# Changing a nanobody against a C-type lysozyme inhibitor domain-containing protein

The target is a C-type lysozyme inhibitor domain-containing protein from Rhodobacterales, or possibly one domain of it.

Target sequence: MRALAATVAFAALAACGDRSSVATYTCPRGPDLTVEYSDAGATLYFPDGRSELLPRPDPERPNLYAKPGYRWSTGGRDGRLDQGSASYICDQMRG

Starting nanobody, numbered sequentially along the chain: EVQVVESGGGLVQPGGSLRLSCAASGFTFSFTSYDMGWYRQAPGNQHERVAIIFDNGNANYPDSVKGRFTISRDNAKNTGYLQMNSLKSEDTAVYYCATYVLYSSGRFERYWGQGTQVTVSS

All structures and binding effects here are computed, so treat them as plausible estimates rather than measurements.

## 1. Y100L and G106Y

The first mutant combines Y100L and G106Y in CDR3, and predicted binding is sharply reduced. In the parent, here the starting nanobody, Tyr100 rests on target Ile89, while Gly106 grazes target Asn63, Leu64, Ser73 and Thr74. The mutant cannot be placed reliably on the target. Losing the ring at 100 or crowding position 106 could each be responsible.

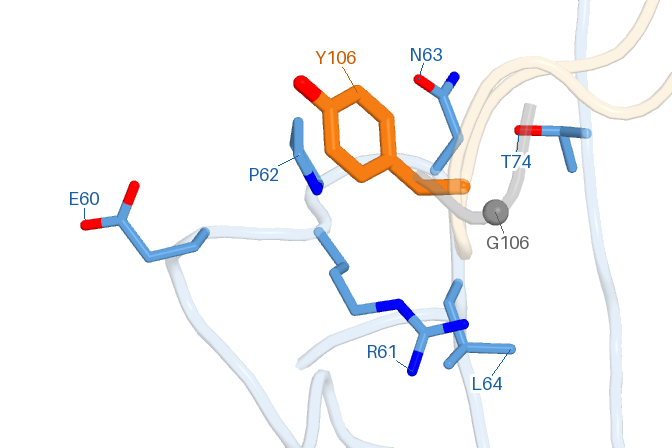
G106Y overlaid on the parent's pose, with the old residue in gray, the new in orange and target residues, including Asn63, Leu64 and Thr74, in blue. In every panel, a dashed line is a polar contact in that particular model; the text counts only contacts that most of the models share.

## 2. I52E and F54I

Changing CDR2 with I52E and F54I gives a mutant that ranks far worse. The parent's Ile52 and Phe54 both contact target Ile89, and the ring extends along that strand to Ser87 and Tyr88. No convincing complex emerges, perhaps because a carboxylate suits this nonpolar contact poorly, or because isoleucine cannot cover the strand as a ring does.

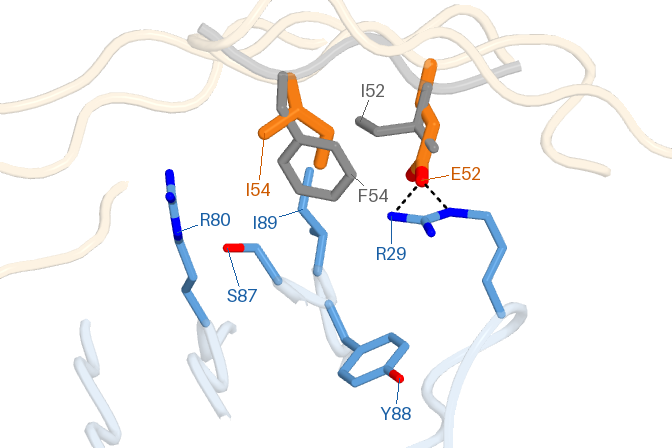
I52E and F54I beside target Ser87, Tyr88 and Ile89.

## 3. F54M and G106R

Together, F54M and G106R are predicted to be strongly deleterious. A flexible chain replaces the binder's ring over target Ser87 to Ile89, and a long cation replaces the glycine near target Asn63. Either could hurt, and without a dependable pose their effects cannot be separated.

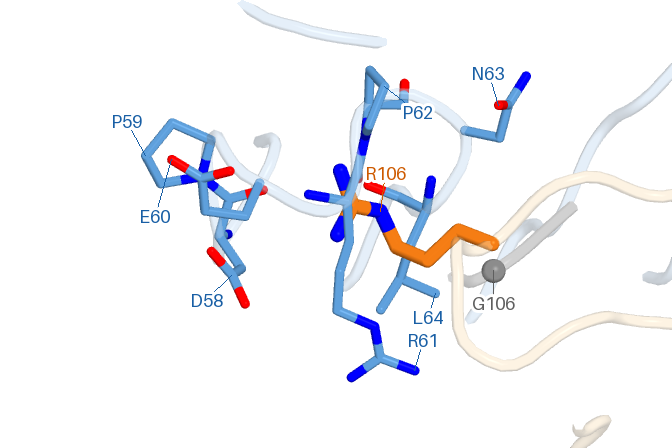
G106R superposed on the parent's pose, alongside target Asp58 through Leu64.

## 4. D35V

With D35V alone, in CDR1, predicted affinity decreases steeply. Binder Asp35 forms a salt bridge with target Arg80 and touches target Ile89. Valine has no charge to offer the arginine, and the mutant finds no reliable binding mode, which suggests that this parent depends on the ion pair.

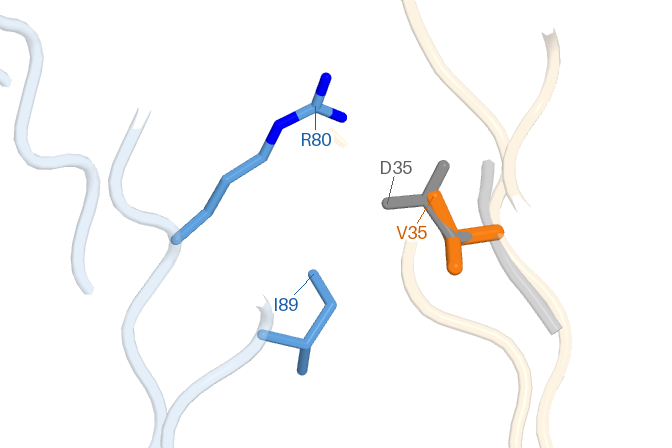
D35V with target Arg80 and Ile89.

## 5. Y100F

Predicted binding is improved by Y100F in CDR3, and this mutant becomes the parent. The ring sits against target Ile89 before and after, although binder Arg49, in the framework, loses its packing against that residue. No new contact explains the gain. Possibly the hydroxyl costs something to desolvate and earns nothing back.

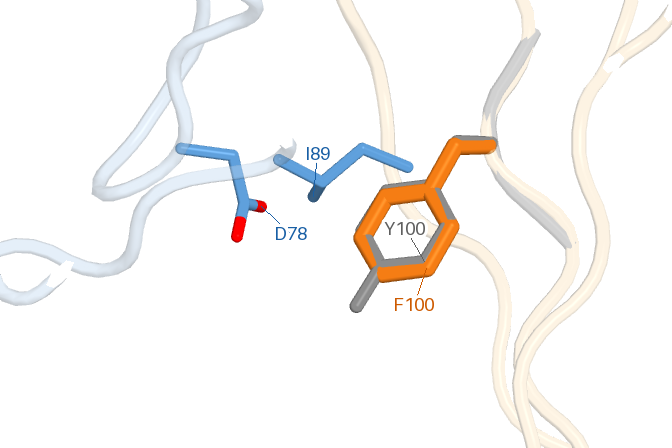
Y100F near target Asp78 and Ile89, with the previous binder laid onto the new pose.

## 6. R107G

The CDR3 mutant R107G ranks worse than the new parent. Binder Arg107 lies against target Asn63, whereas glycine only brushes Asn63 and Thr74. The lost side-chain packing is a likely cause, and glycine may also loosen the loop.

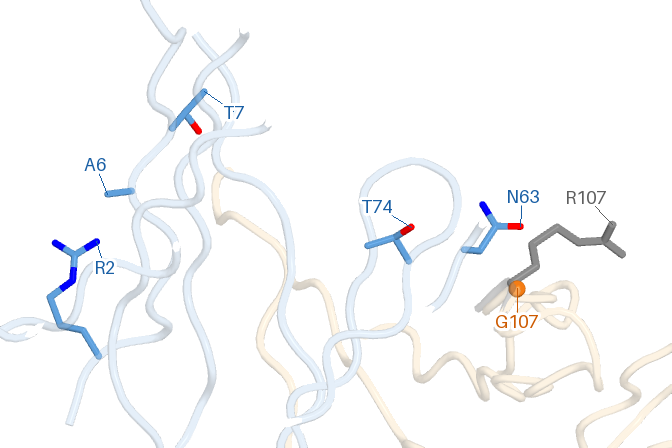
R107G with target residues including Asn63 and Thr74.

## 7. D35V and F108L

Pairing D35V with the CDR3 change F108L leaves predicted binding essentially unchanged, so the parent stays. Binder Val35 keeps the contact with target Ile89 but gives up the salt bridge to Arg80. Binder Leu108 retains the phenylalanine's backbone hydrogen bond to target Thr74 and its packing against Thr74, Asp78, Gly79 and Arg80, but no longer reaches Ser73 or Ile89. Binder Phe100 picks up target Asp78.

Given how costly D35V is in the starting nanobody, something here appears to compensate, either Leu108 or the inherited Phe100.

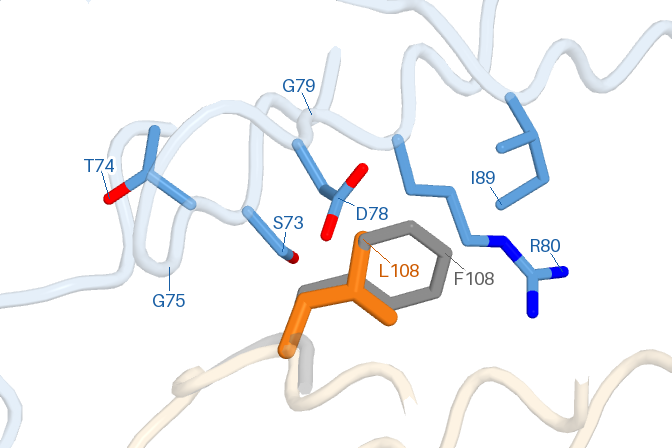
F108L among target Ser73 to Gly75, Asp78 to Arg80, and Ile89.

## 8. L102F

L102F, in CDR3, is predicted to be deleterious. The parent's leucine hardly reaches target Ser73, and the phenylalanine gains real contact with target Arg80. However, binder Phe108 loses its contact with target Ser73 and its backbone hydrogen bond to Thr74, and binder Asp35 comes away from target Ile89. The larger ring seems to win its contact at its neighbors' expense.

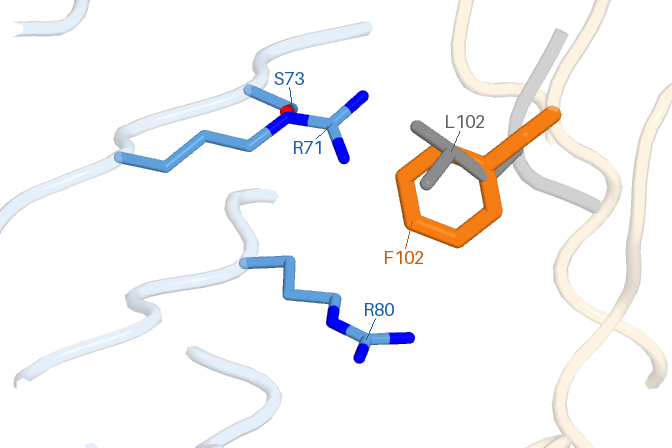
L102F near target Arg71, Ser73 and Arg80.

## 9. D35V

Made alone in the Phe100 parent, D35V ranks far worse. The binder again loses its acidic partner for target Arg80, and no trustworthy pose results. Phe100 is therefore not enough to make valine tolerable, which points to F108L as the compensating change in mutant 7.

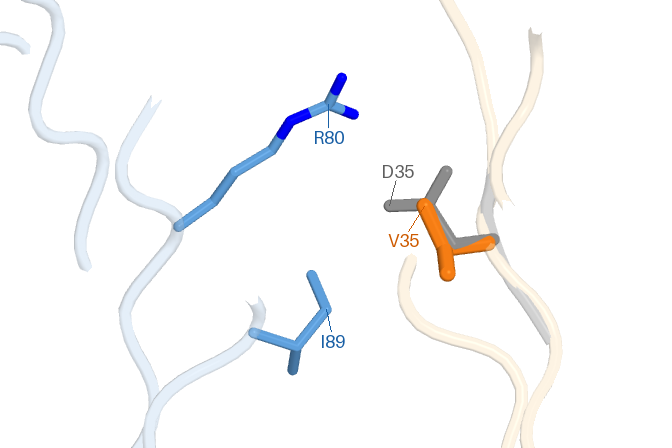
D35V beside target Arg80 and Ile89.

## 10. F54M and L102F

Predicted affinity decreases greatly when F54M accompanies L102F. The binder loses the ring that covers target Ser87 to Ile89, gains bulk near target Ser73, and has no well-defined placement. Since L102F alone is less damaging, methionine at 54 probably adds to the harm, consistent with a flat ring fitting that strand better.

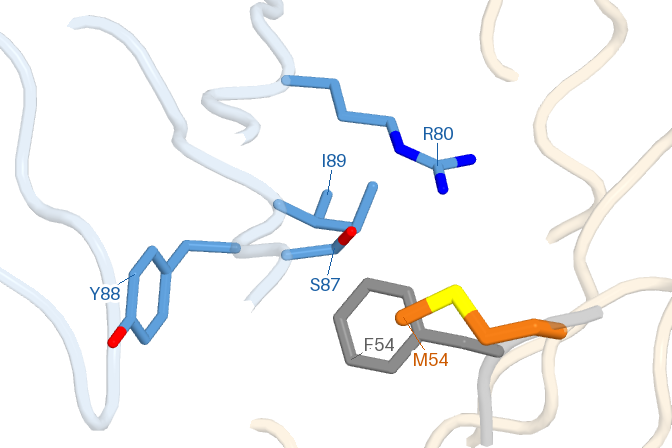
F54M with target Arg80, Ser87, Tyr88 and Ile89.

## 11. G106T and F108Q

The CDR3 pair G106T and F108Q is predicted to be highly deleterious. In the parent, Phe108 spans the target strands carrying Thr74, Arg80 and Ile89, and Gly106 skims the nearby surface. The mutant's pose is too uncertain to read. A polar amide may be a poor substitute for that ring, though a branched residue at 106 could also distort the loop.

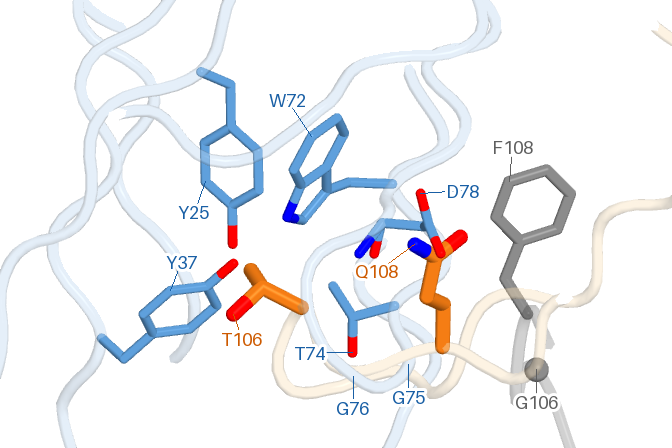
G106T and F108Q overlaid on the parent's pose, near target Trp72, Thr74, Gly75 and Asp78.

## 12. T28D and F108N

With T28D and F108N, predicted binding is severely reduced. Binder Thr28, in CDR1, has no persistent contact with the target, whereas binder Phe108 is central to the interface. No credible complex is obtained. Suspicion falls on the small, polar asparagine, but this mutant does not isolate it.

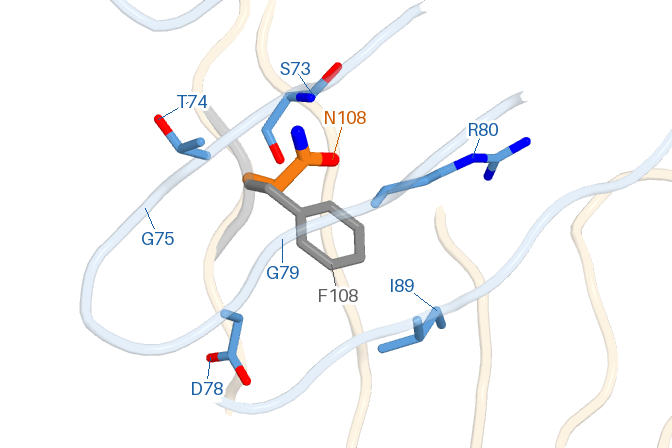
F108N placed on the parent's pose, with target Thr74, Asp78, Arg80 and Ile89.

## 13. T32I and F108L

Predicted affinity increases with T32I and F108L, and both pass into the new parent. In CDR1, Thr32 makes no lasting contact, while Ile32 just reaches target Arg71. Binder Leu108 again lets go of target Ser73 and Ile89 but keeps the backbone hydrogen bond and the packing around Thr74 and Asp78 to Arg80. Binder Phe100 gains target Asp78, and binder Asp35 loses target Ile89.

The smaller hydrophobic side chain may let CDR3 settle more comfortably, although the two changes share the credit here.

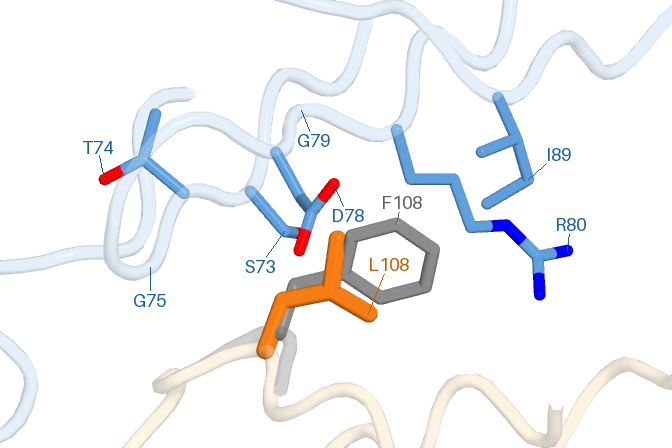
F108L against target Thr74, Asp78, Gly79 and Arg80.

## 14. L108N

L108N ranks far worse than its parent. Leucine fits against target Thr74 and Asp78 to Arg80, while the asparagine mutant cannot be positioned with confidence. The two side chains are similar in size, so polarity is the likely problem: an amide pays to shed water and may find no hydrogen-bond partners in return.

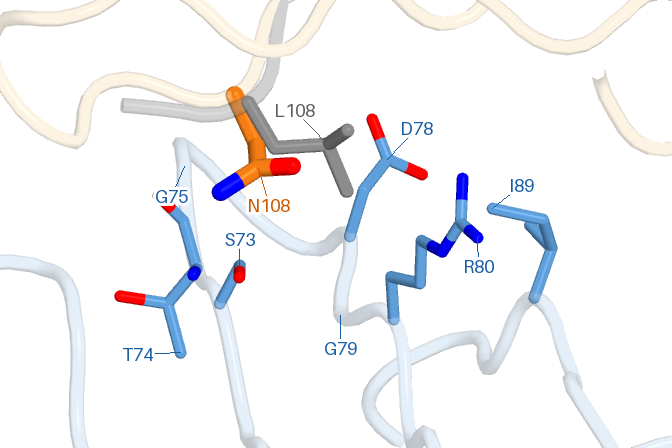
L108N superposed on the parent's pose, among target Thr74, Asp78, Gly79 and Arg80.

## 15. N60Q

N60Q, in CDR2, is predicted to be beneficial and is carried forward. Glutamine preserves the asparagine's contact with target Arg29 and adds a hydrogen bond to the backbone of target Ser87. The extra methylene apparently gives the same amide the reach it needs.

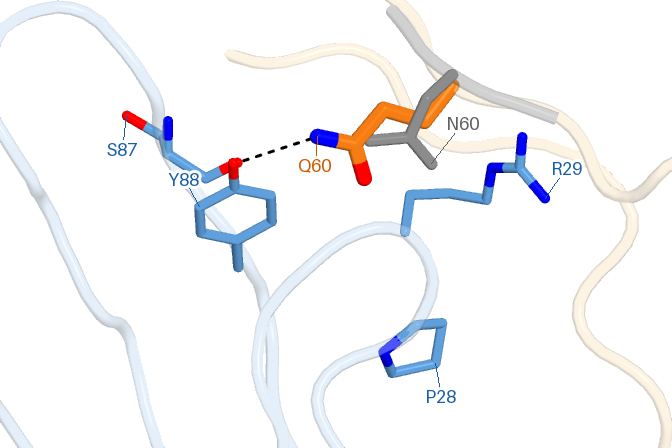
N60Q with target Pro28, Arg29, Ser87 and Tyr88.

## 16. F100L

Predicted binding is reduced by F100L. Leucine touches target Asp78 and Ile89 just as phenylalanine does, but the surrounding contacts shift. Binder Asp35 trades its salt bridge with target Arg80 for contact with Ile89, binder Phe54 exchanges target Tyr88 for Arg80, and binder Asn56 gains a hydrogen bond to the backbone of target Ser85. The ring at 100 may thus help hold the interface in its more favorable arrangement.

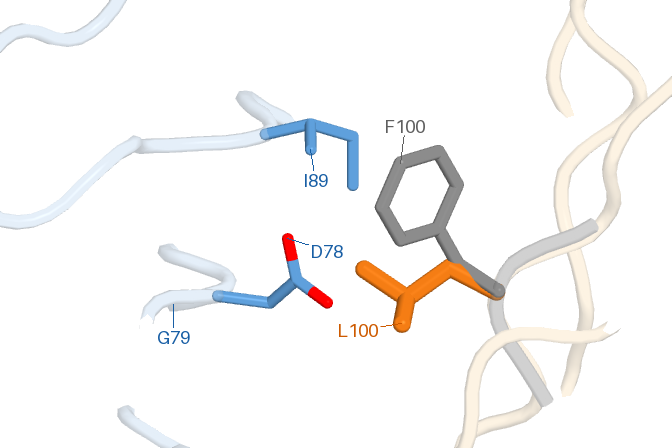
F100L beside target Asp78, Gly79 and Ile89.

## 17. L108F

The reversion L108F ranks worse. The ring recovers target Ser73 and Ile89, and binder Asp35 touches Ile89 again, but binder Arg107 loses target Asn63. Because the binder keeps Ile32, this comparison isolates a preference for leucine at 108. The broader footprint of phenylalanine may come with a poorer fit for the adjoining loop.

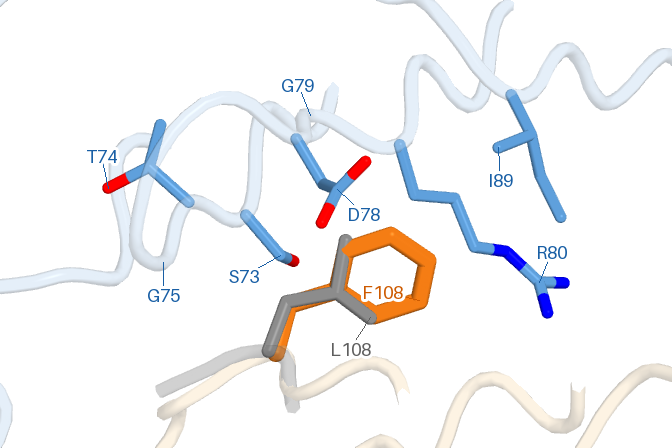
L108F among target Ser73, Thr74, Arg80 and Ile89.

## 18. S104G

S104G, in CDR3, is predicted to be neutral and is not kept. The backbone hydrogen bond between binder Ser104 and target Arg61 gives way to a glancing contact, so this link to a target loop seems to contribute little.

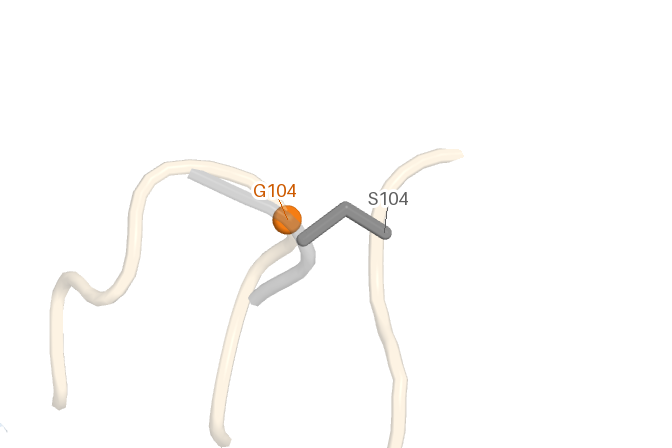
S104G, with no target residue near enough to be drawn.

## 19. R110K

Predicted binding is about unchanged with R110K in CDR3, and the parent is retained. Both side chains lie against target Asp78 and form a salt bridge with it, suggesting that either cation can do the job.

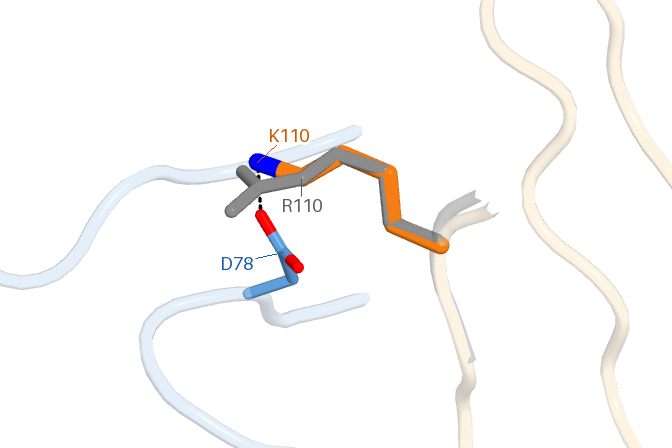
R110K next to target Asp78.

## The final design and what the predictions favor

The best design carries T32I, N60Q, Y100F and F108L. It ranks far better than the starting nanobody, and its interface is predicted with confidence.

Final sequence: EVQVVESGGGLVQPGGSLRLSCAASGFTFSFISYDMGWYRQAPGNQHERVAIIFDNGNAQYPDSVKGRFTISRDNAKNTGYLQMNSLKSEDTAVYYCATFVLYSSGRLERYWGQGTQVTVSS

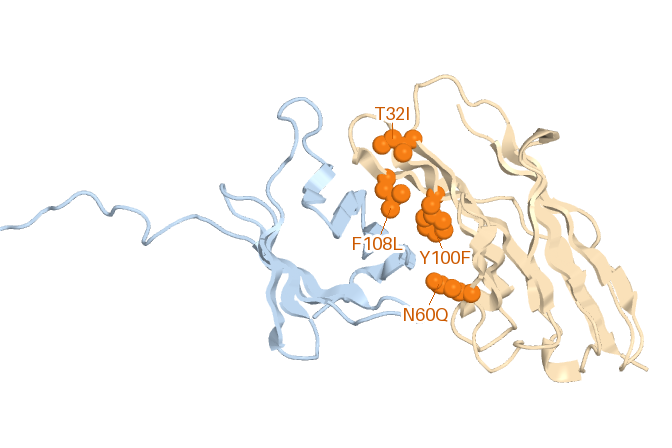
The final complex, with the target in pale blue, the binder in pale orange and the side chains that differ from the start as orange spheres.

The predictions favor a binder that lays nonpolar side chains across the target's strands. At binder position 108, over target Thr74 and Asp78 to Arg80, leucine is preferred to phenylalanine. At 100, against target Asp78 and Ile89, phenylalanine is preferred to tyrosine or leucine. Binder Ile52 and Phe54 cover the target strand from Ser87 to Ile89 and are best retained, as is binder Gly106, although these positions are only ever changed in double mutants.

Around that core, the predictions favor aspartate at binder position 35 facing target Arg80, glutamine at 60 reaching the backbone of target Ser87, and arginine at 107 against target Asn63. Arginine or lysine serves at 110, opposite target Asp78, and 104 tolerates glycine. The separate value of binder Ile32 is unknown.

The binder changes to avoid are a polar amide at 108, phenylalanine at 102, glycine at 107 and valine at 35, which is tolerated only alongside Leu108. On this surface, the predictions favor side chains that fit without disturbing their neighbors over those that simply touch more of the target.